The starting design is a 123-residue nanobody that sits against a helical face of its target, the uncharacterized 14.6 kDa protein from the mobD-ri intergenic region of Enterobacteria phage T4.

Target sequence: MKFSDFSQSGKPSKADEYLGLLMAAQAYFHSAHFETKSYARHKAYDFIFSELPDLIDKFGEQYLGYSGRKYTPSIPDASKLPTDTIKMIDRILDQSNSIYKEMPPAIQSTIDDITGMFYQSKYLLSLE

Starting nanobody: EVQLVESGGGVVQPGRSLRLSCAASGFTFRYYFMHWVRQAPGKGLEWIGNIPYKENANYNPSLKSLVTISRDDSTNTLYLQMNSLRAEDTAIYYCARALPGGPVIGTEGLAYWGKGTLVTVSS

Structure prediction before any mutation:
């Protein structure tokens, strides 16, 4: 057992929390995709949950490789997520901002892609 | 690093058509609005329009009947089709990438720019 494993067990980093939120977002937006009666929103939610797996994997592998830390699970319960999909996107964007400046350029580029995808998604969700 | 490279400019006669291209690299193209902007000699920047992934383009109302913006996300290429060119369309034409979260309309939220390609409309 490494000292870092012991000292990290039960205290997720901000990056662990961000990963957890992104992983919860996959199911969240897939559910929104099924629930909506709007064709435009249906397609926008499809875009989100379809793009997230690769973004999540890239960020997570880059961060764990960069930091040397063990991943500490921090996936929020669905009942604690906003019911409004725009508020959910805004929460994700806020967490992206909270960790951005602490990351090296390669990881910042991945966070840019995540935020770029979500800002474009807010536009798509504004369409009829 | 973000790179945007315009091509297709040159000297054309009034009334002709021209298609400009912009090759993009260094970012995931489909996640961003892509914009066209022009600057006529001695004038300020004029926003032409933008296009998001798999959706209709948005245009400057004064140019809407004159231009068509398209994108090919398989080749990371942005296009500007211009028809019935006039002398006042003489300008340097730039492609640009929006900031995440910036304004959708206009030039204010554009952080990355190509070098531009010159279009001269002359008889």
């Amino acid at each position: 057992m490494k000292f870092s494993d012991f000292s990290q067990s039960g205290k997720p980093s901000k990056a662990d929390e961000y990963l957890g939120l992104l992983m919860a977002a996959q199911a969240y937006f897939h559910s929104a995709h099924f629930e909506t009666k709007s064709y435009a929103r249906h397609k926008a939610y499809d875009f989100i949950f379809s793009e997230l797996p690769d973004l999540i994997d890239k960020f997570g592998e880059q961060y764990l490789g960069y930091s040397g830390r063990k991943y500490t699970p921090s996936i929020p319960d669905a009942s604690k997520l906003p019911t409004d999909t725009i508020k959910m996107i805004d929460r994700i964007l806020d967490q992206s901002n909270s960790i951005y400046k602490e990351m090296p350029p390669a990881i910042q580029s991945t966070i840019d892609d995540i935020t770029g995808m979500f800002y474009q998604s807010k536009y798509l969700l504004s369409l009829e | 690093e973000v790179q945007l490279v315009e091509s297709g400019g040159g000297v054309v006669q009034p009334g002709r058509s021209l298609r400009l291209s912009c090759a993009a690299s260094g970012f995931t193209f489909r996640y961003y609005f892509m914009h066209w902007v022009r600057q006529a000699p001695g004038k300020g920047l004029e926003w032409i329009g933008n296009i998001p992934y798999k959706e209709n383009a948005n245009y400057n109302p004064s140019l809407k009947s004159l231009v068509t913006i398209s994108r090919d996300d398989s080749t990371n290429t942005l296009y500007l089709q211009m028809n019935s060119l006039r002398a006042e369309d003489t300008a340097i034409y730039y492609c640009a990438r929006a900031l995440p979260g910036g304004p959708v309309i206009g030039t204010e939220g554009l952080a990355y720019w190509g070098k531009g390609t010159l279009v001269t409309v002359s008889s």

Residues are numbered sequentially along each chain, not by an antibody scheme. Every structure and outcome here reflects a computed view of the interface rather than a laboratory measurement.

In the binder's CDR1, Y31 lies among target F47, E51, L55, D113 and M117 and hydrogen-bonds to E51. Binder R30 forms a salt bridge with the same glutamate, T28 and Y32 hydrogen-bond to target D113, and F33 rests on target Q120 and Y123. CDR2 reaches target F47, Q120, Y123, L124 and L127, while CDR3 places P100 against target T115, G116 and Y119. Each variant is made from the best design so far, called the reference, and compared with it.

The first variant, R30Y with Y31Q and G101N, is predicted to impair binding, and the starting design remains the reference. It removes the charge paired with target E51 and the ring lying against target F47, L55 and M117, whereas binder G101 only grazes target Y119. The CDR1 losses are the likelier cause, but the new pose is too uncertain to confirm this.

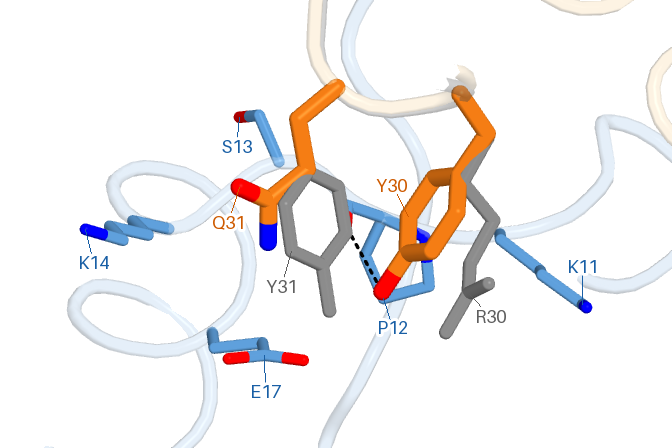
Y31Q and R30Y near target K11, K14 and E17, with the old binder overlaid on the new pose, old side chains in gray, new ones in orange and target residues in blue. Here and below, any dashes link polar atoms that lie close in one sampled model; the text follows the consensus of the predictions, so the two can differ.

With Y32F and E55A, predicted affinity rises. Binder position 32 gives up hydrogen bonds to target D113 and the backbone of D112, and its ring settles on target G116, where the absence of a side chain leaves room for a flat group. Binder A55 merely brushes target L124, whereas the glutamate lies against both L124 and L127. Either the new ring contact or the removal of a charge beside two leucines could account for the gain, and both edits are carried forward.

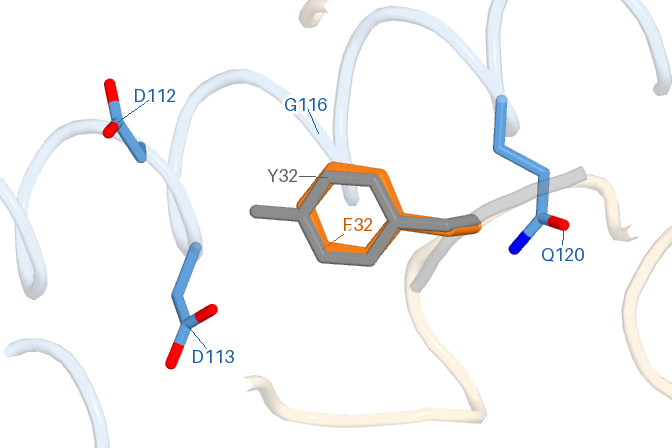
Y32F with target D112, D113, G116 and Q120.

Combining F32N, F33N and P52S makes predicted affinity fall sharply. In the reference, these residues cover target G116, Q120, Y123 and L124. Small polar side chains probably cannot replace the surface of two aromatic rings and a proline, although the variant has no dependable pose to inspect.

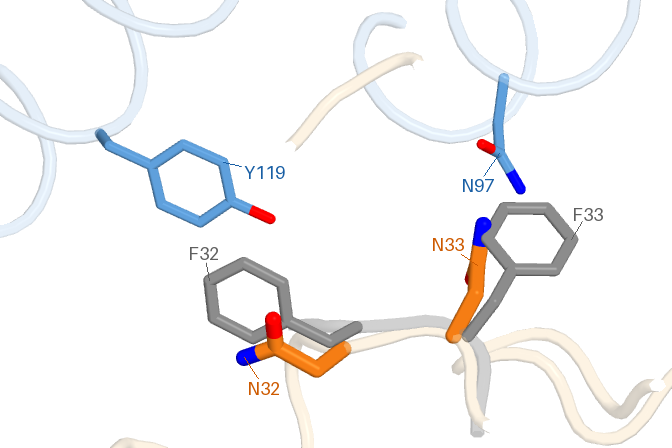
F33N and F32N with target N97 and Y119, the old binder overlaid on the new pose.

N58H and I105T leave predicted affinity essentially unchanged, and neither is kept. The histidine preserves the hydrogen bond to target Y123 and also rests against that residue, while binder position 105 makes no lasting contact in either form. Binder P100 gains contact with target G116, but R30, F33 and P52 each lose some packing, so the changes may cancel.

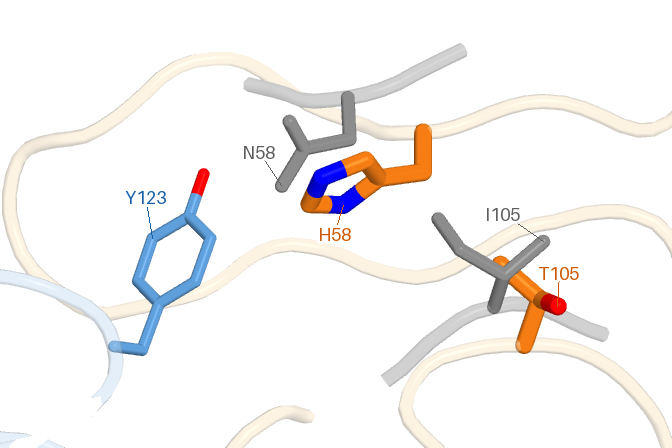
N58H and I105T with target Y123.

The variant carrying F32H, L99G and G102L is predicted to impair binding. Histidine replaces the ring on target G116 with a more polar one. Binder L99 and G102 have no persistent target contact, but adding one glycine and removing another could reshape CDR3. Without a reliable pose, both explanations remain conjecture.

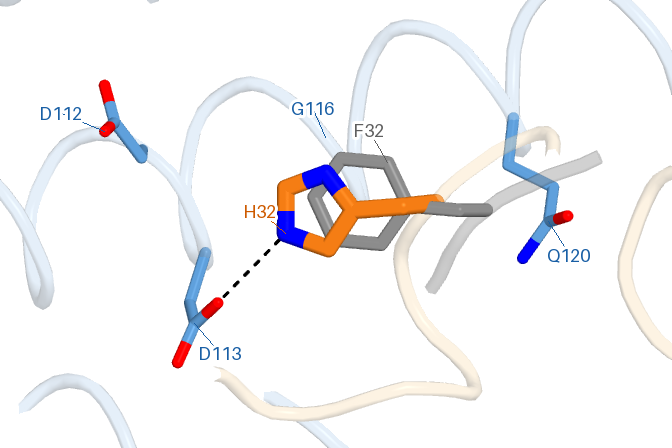
F32H beside target D112, D113, G116 and Q120.

F33N, P100T and G101K together are predicted to impair binding severely. The edits remove the ring on target Q120 and Y123 and the proline now touching target D112, and put a long, charged side chain near target Y119. Lost packing and altered loop geometry are both plausible causes, though the new contacts cannot be established.

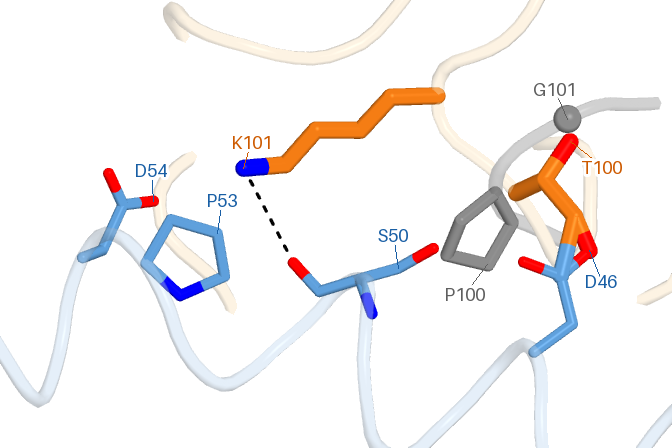
P100T and G101K with target D46, S50, P53 and D54, the old binder superimposed on the new pose.

With Y53F, A55E and E108D, predicted affinity falls and the placement becomes uncertain. Binder Y53 lies on target F47 and makes a backbone hydrogen bond with target Q120, both of which phenylalanine could in principle retain, and binder E108 has no stable contact. Returning glutamate to the vicinity of target L124 may be unfavorable, consistent with the earlier gain that includes E55A, but neither variant isolates that position.

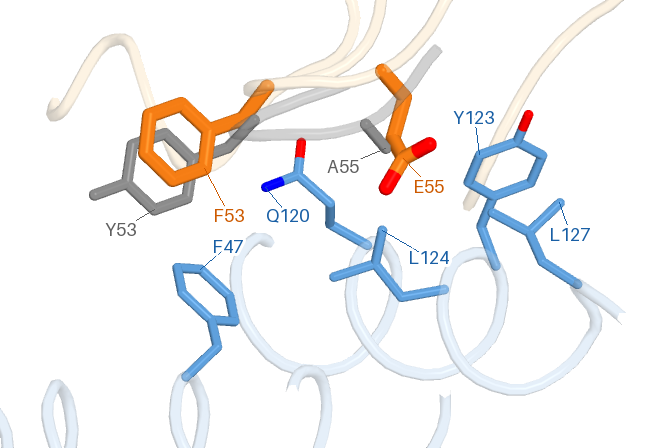
Y53F and A55E with target F47, Q120, Y123, L124 and L127.

G102P, T107V and A111P are predicted to improve binding greatly, and all three enter the reference. Unlike the glycine, binder P102 rests on target Y119, and its neighbor P103 now meets target Y123. Binder positions 107 and 111 still make no regular contact. The gain comes even though binder F33 and P52 no longer press on target Q120 and binder N58 loses its hydrogen bond. Proline stiffens a loop and fits well against aromatic rings, so CDR3 may now be better shaped for the two tyrosines, though no single edit can be credited.

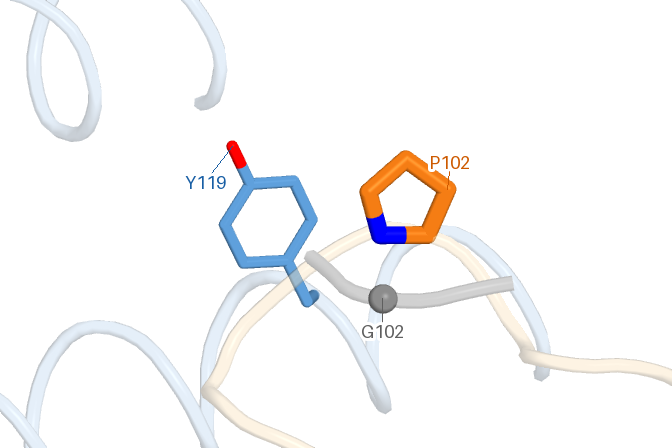
G102P with target Y119, the old binder overlaid on the new pose.

Under Y31L and A55G, predicted affinity falls steeply, and no trustworthy pose emerges. Leucine is hydrophobic but lacks the broad ring that spans target F47, E51, L55, D113 and M117. Since binder A55 only skims target L124 and L127, the missing ring is the more obvious suspect, although glycine could also loosen CDR2.

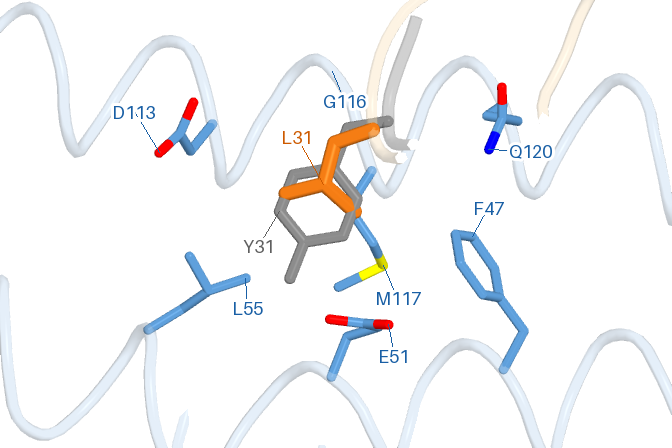
Y31L among target F47, E51, L55, D113 and M117.

A variant with F32N, P52L and P100Y is predicted to impair binding markedly. The original residues contact target G116, Y123, and D112 with T115, respectively, so all three binder loops are disturbed at once. Its geometry is unresolved, but losing a flat ring and replacing compact prolines with larger side chains could each spoil a close fit.

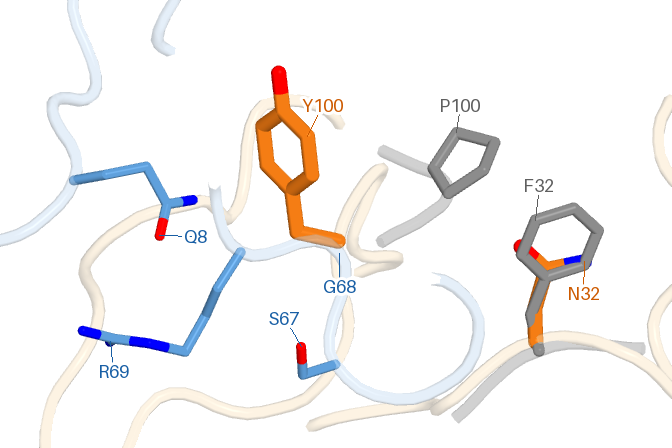
P100Y and F32N with target Q8, S67, G68 and R69, the old binder superimposed on the new pose.

F27N, F33T and P102A bring a large fall in predicted affinity. Binder F27 has only a glancing contact with target D113 and may matter more for supporting CDR1, while binder F33 and P102 lie on target Y123 and Y119. Less coverage of these tyrosines is a reasonable explanation, without a credible pose to verify it.

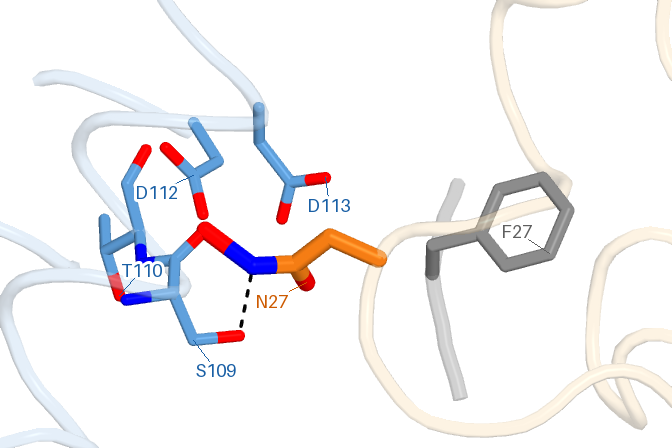
F27N near target S109, T110, D112 and D113.

Y31F, N58H and P111V are predicted to improve binding, and this variant becomes the reference. Binder F31 loses the hydrogen bond to target E51 but keeps the tyrosine's packing partners and adds target G116, suggesting that the ring matters more than the hydroxyl. Binder H58 both hydrogen-bonds to and leans on target Y123, which the asparagine scarcely reaches in the previous reference. Binder F33 regains target Q120, and position 111 remains without a steady partner.

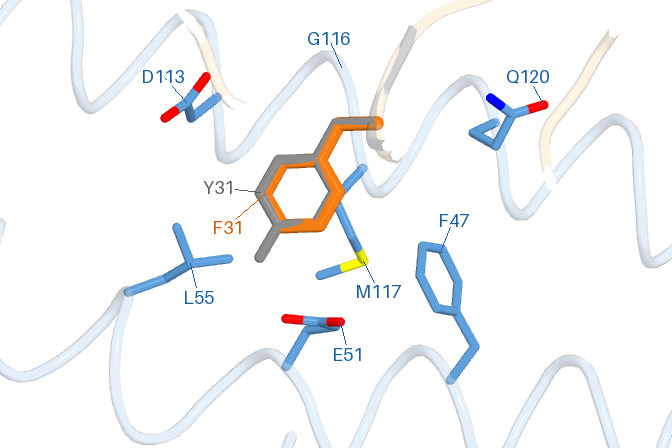
Y31F among target F47, E51, L55, G116 and M117.

With F31I, Y53L and P103F, predicted affinity falls substantially. Both binder rings on target F47 become branched aliphatic side chains, and the proline on target Y123 becomes much bulkier. The variant cannot be placed with confidence, but as with Y31L, the result suggests that hydrophobicity alone may not substitute for shape.

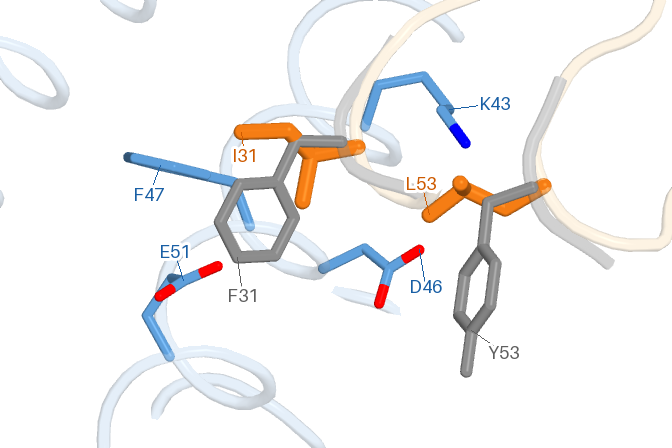
F31I and Y53L with target K43, D46, F47 and E51, the old binder overlaid on the new pose.

Pairing F31Y with P100L is predicted to impair binding strongly, and leaves the pose in doubt. Tyrosine at binder position 31 is accommodated in earlier references, so suspicion falls mainly on P100L. Leucine may fit less well than proline against target D112 and T115, or may relax the turn of CDR3.

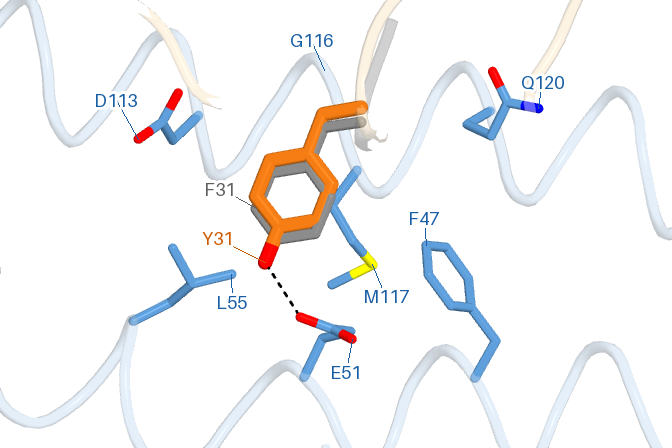
F31Y with target F47, E51, L55, D113 and M117.

F31Y, F32R and H58N cause predicted affinity to fall sharply. Binder Y31 recovers its hydrogen bond to target E51, and binder N58 keeps a hydrogen bond to target Y123 without the histidine's packing. Binder R32 exchanges the ring contact on target G116 for a salt bridge with D113 and a hydrogen bond to the backbone of D112. Meanwhile, binder T28 loses its backbone hydrogen bond with target D113, and binder R30 and P100 lose packing on target E51 and T115. The new polar bonds may not repay these losses and the cost of stripping water from charged groups.

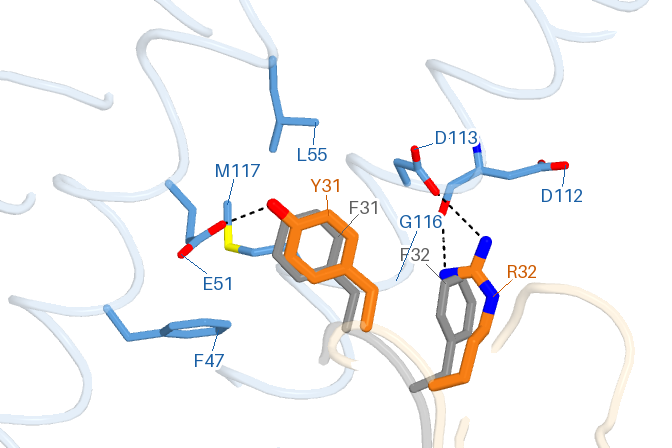
F31Y and F32R with target F47, E51, D112, D113 and G116.

F31Y and H58N on their own are predicted to impair binding, so the reference stands. The hydrogen bond to target E51 returns, but binder position 31 loses target G116, binder N58 hardly touches target Y123, and binder F33 loses target Q120. This supports F31 and H58 as a pair without separating their contributions. The preceding variant differs only by F32R and fares worse still, which points to an additional cost from the arginine.

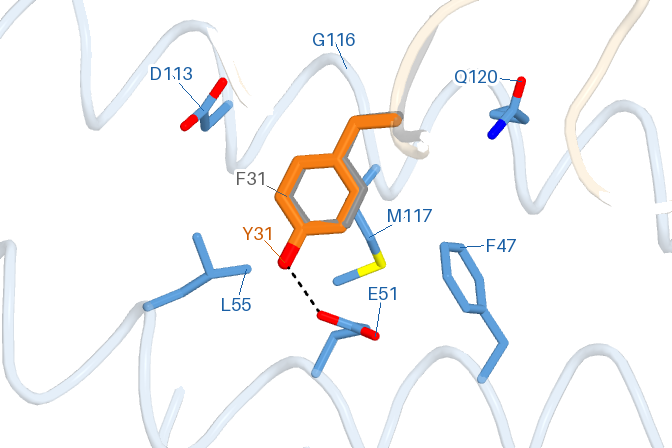
F31Y beside target F47, E51, L55, G116 and Q120.

The best design overall carries Y31F, Y32F, E55A, N58H, G102P, T107V and A111V relative to the start. Its predicted affinity is far higher, and its interface is modelled with confidence.

Final nanobody: EVQLVESGGGVVQPGRSLRLSCAASGFTFRFFFMHWVRQAPGKGLEWIGNIPYKANAHYNPSLKSLVTISRDDSTNTLYLQMNSLRAEDTAIYYCARALPGPPVIGVEGLVYWGKGTLVTVSS

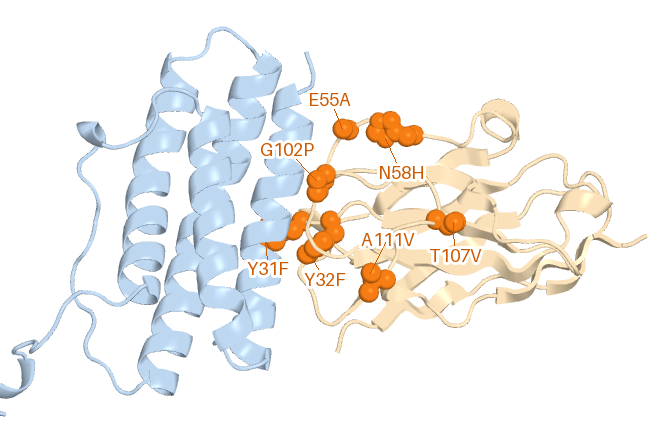
The final complex, with the target in pale blue, the binder in pale orange and side chains that differ from the start as orange spheres.

The predictions favor a binder that covers this helical face with aromatic rings and prolines. Binder position 31 is best served by an aromatic ring against target F47, L55 and M117, with no apparent need for a hydroxyl, and position 32 by phenylalanine over target G116. Binder Y53 adds a ring against target F47 and Q120. Target Y123 gathers binder F33, P52, H58 and P103, with the histidine offering both packing and a hydrogen bond. In CDR3, P100 fits against target D112 and T115, and P102 against target Y119. The favored design also retains polar links from binder T28 to target D113 and from binder R30 to target E51, and has a small, uncharged residue at position 55 near the target's leucines.

The predictions disfavor variants that replace the interface rings with small polar or branched aliphatic side chains, exchange the contacting prolines, or put arginine at binder position 32, even though it forms a salt bridge. Because the edits come in groups, these preferences are firmer as a pattern than at any one position: predicted binding follows close, well-shaped packing more than added polar bonds.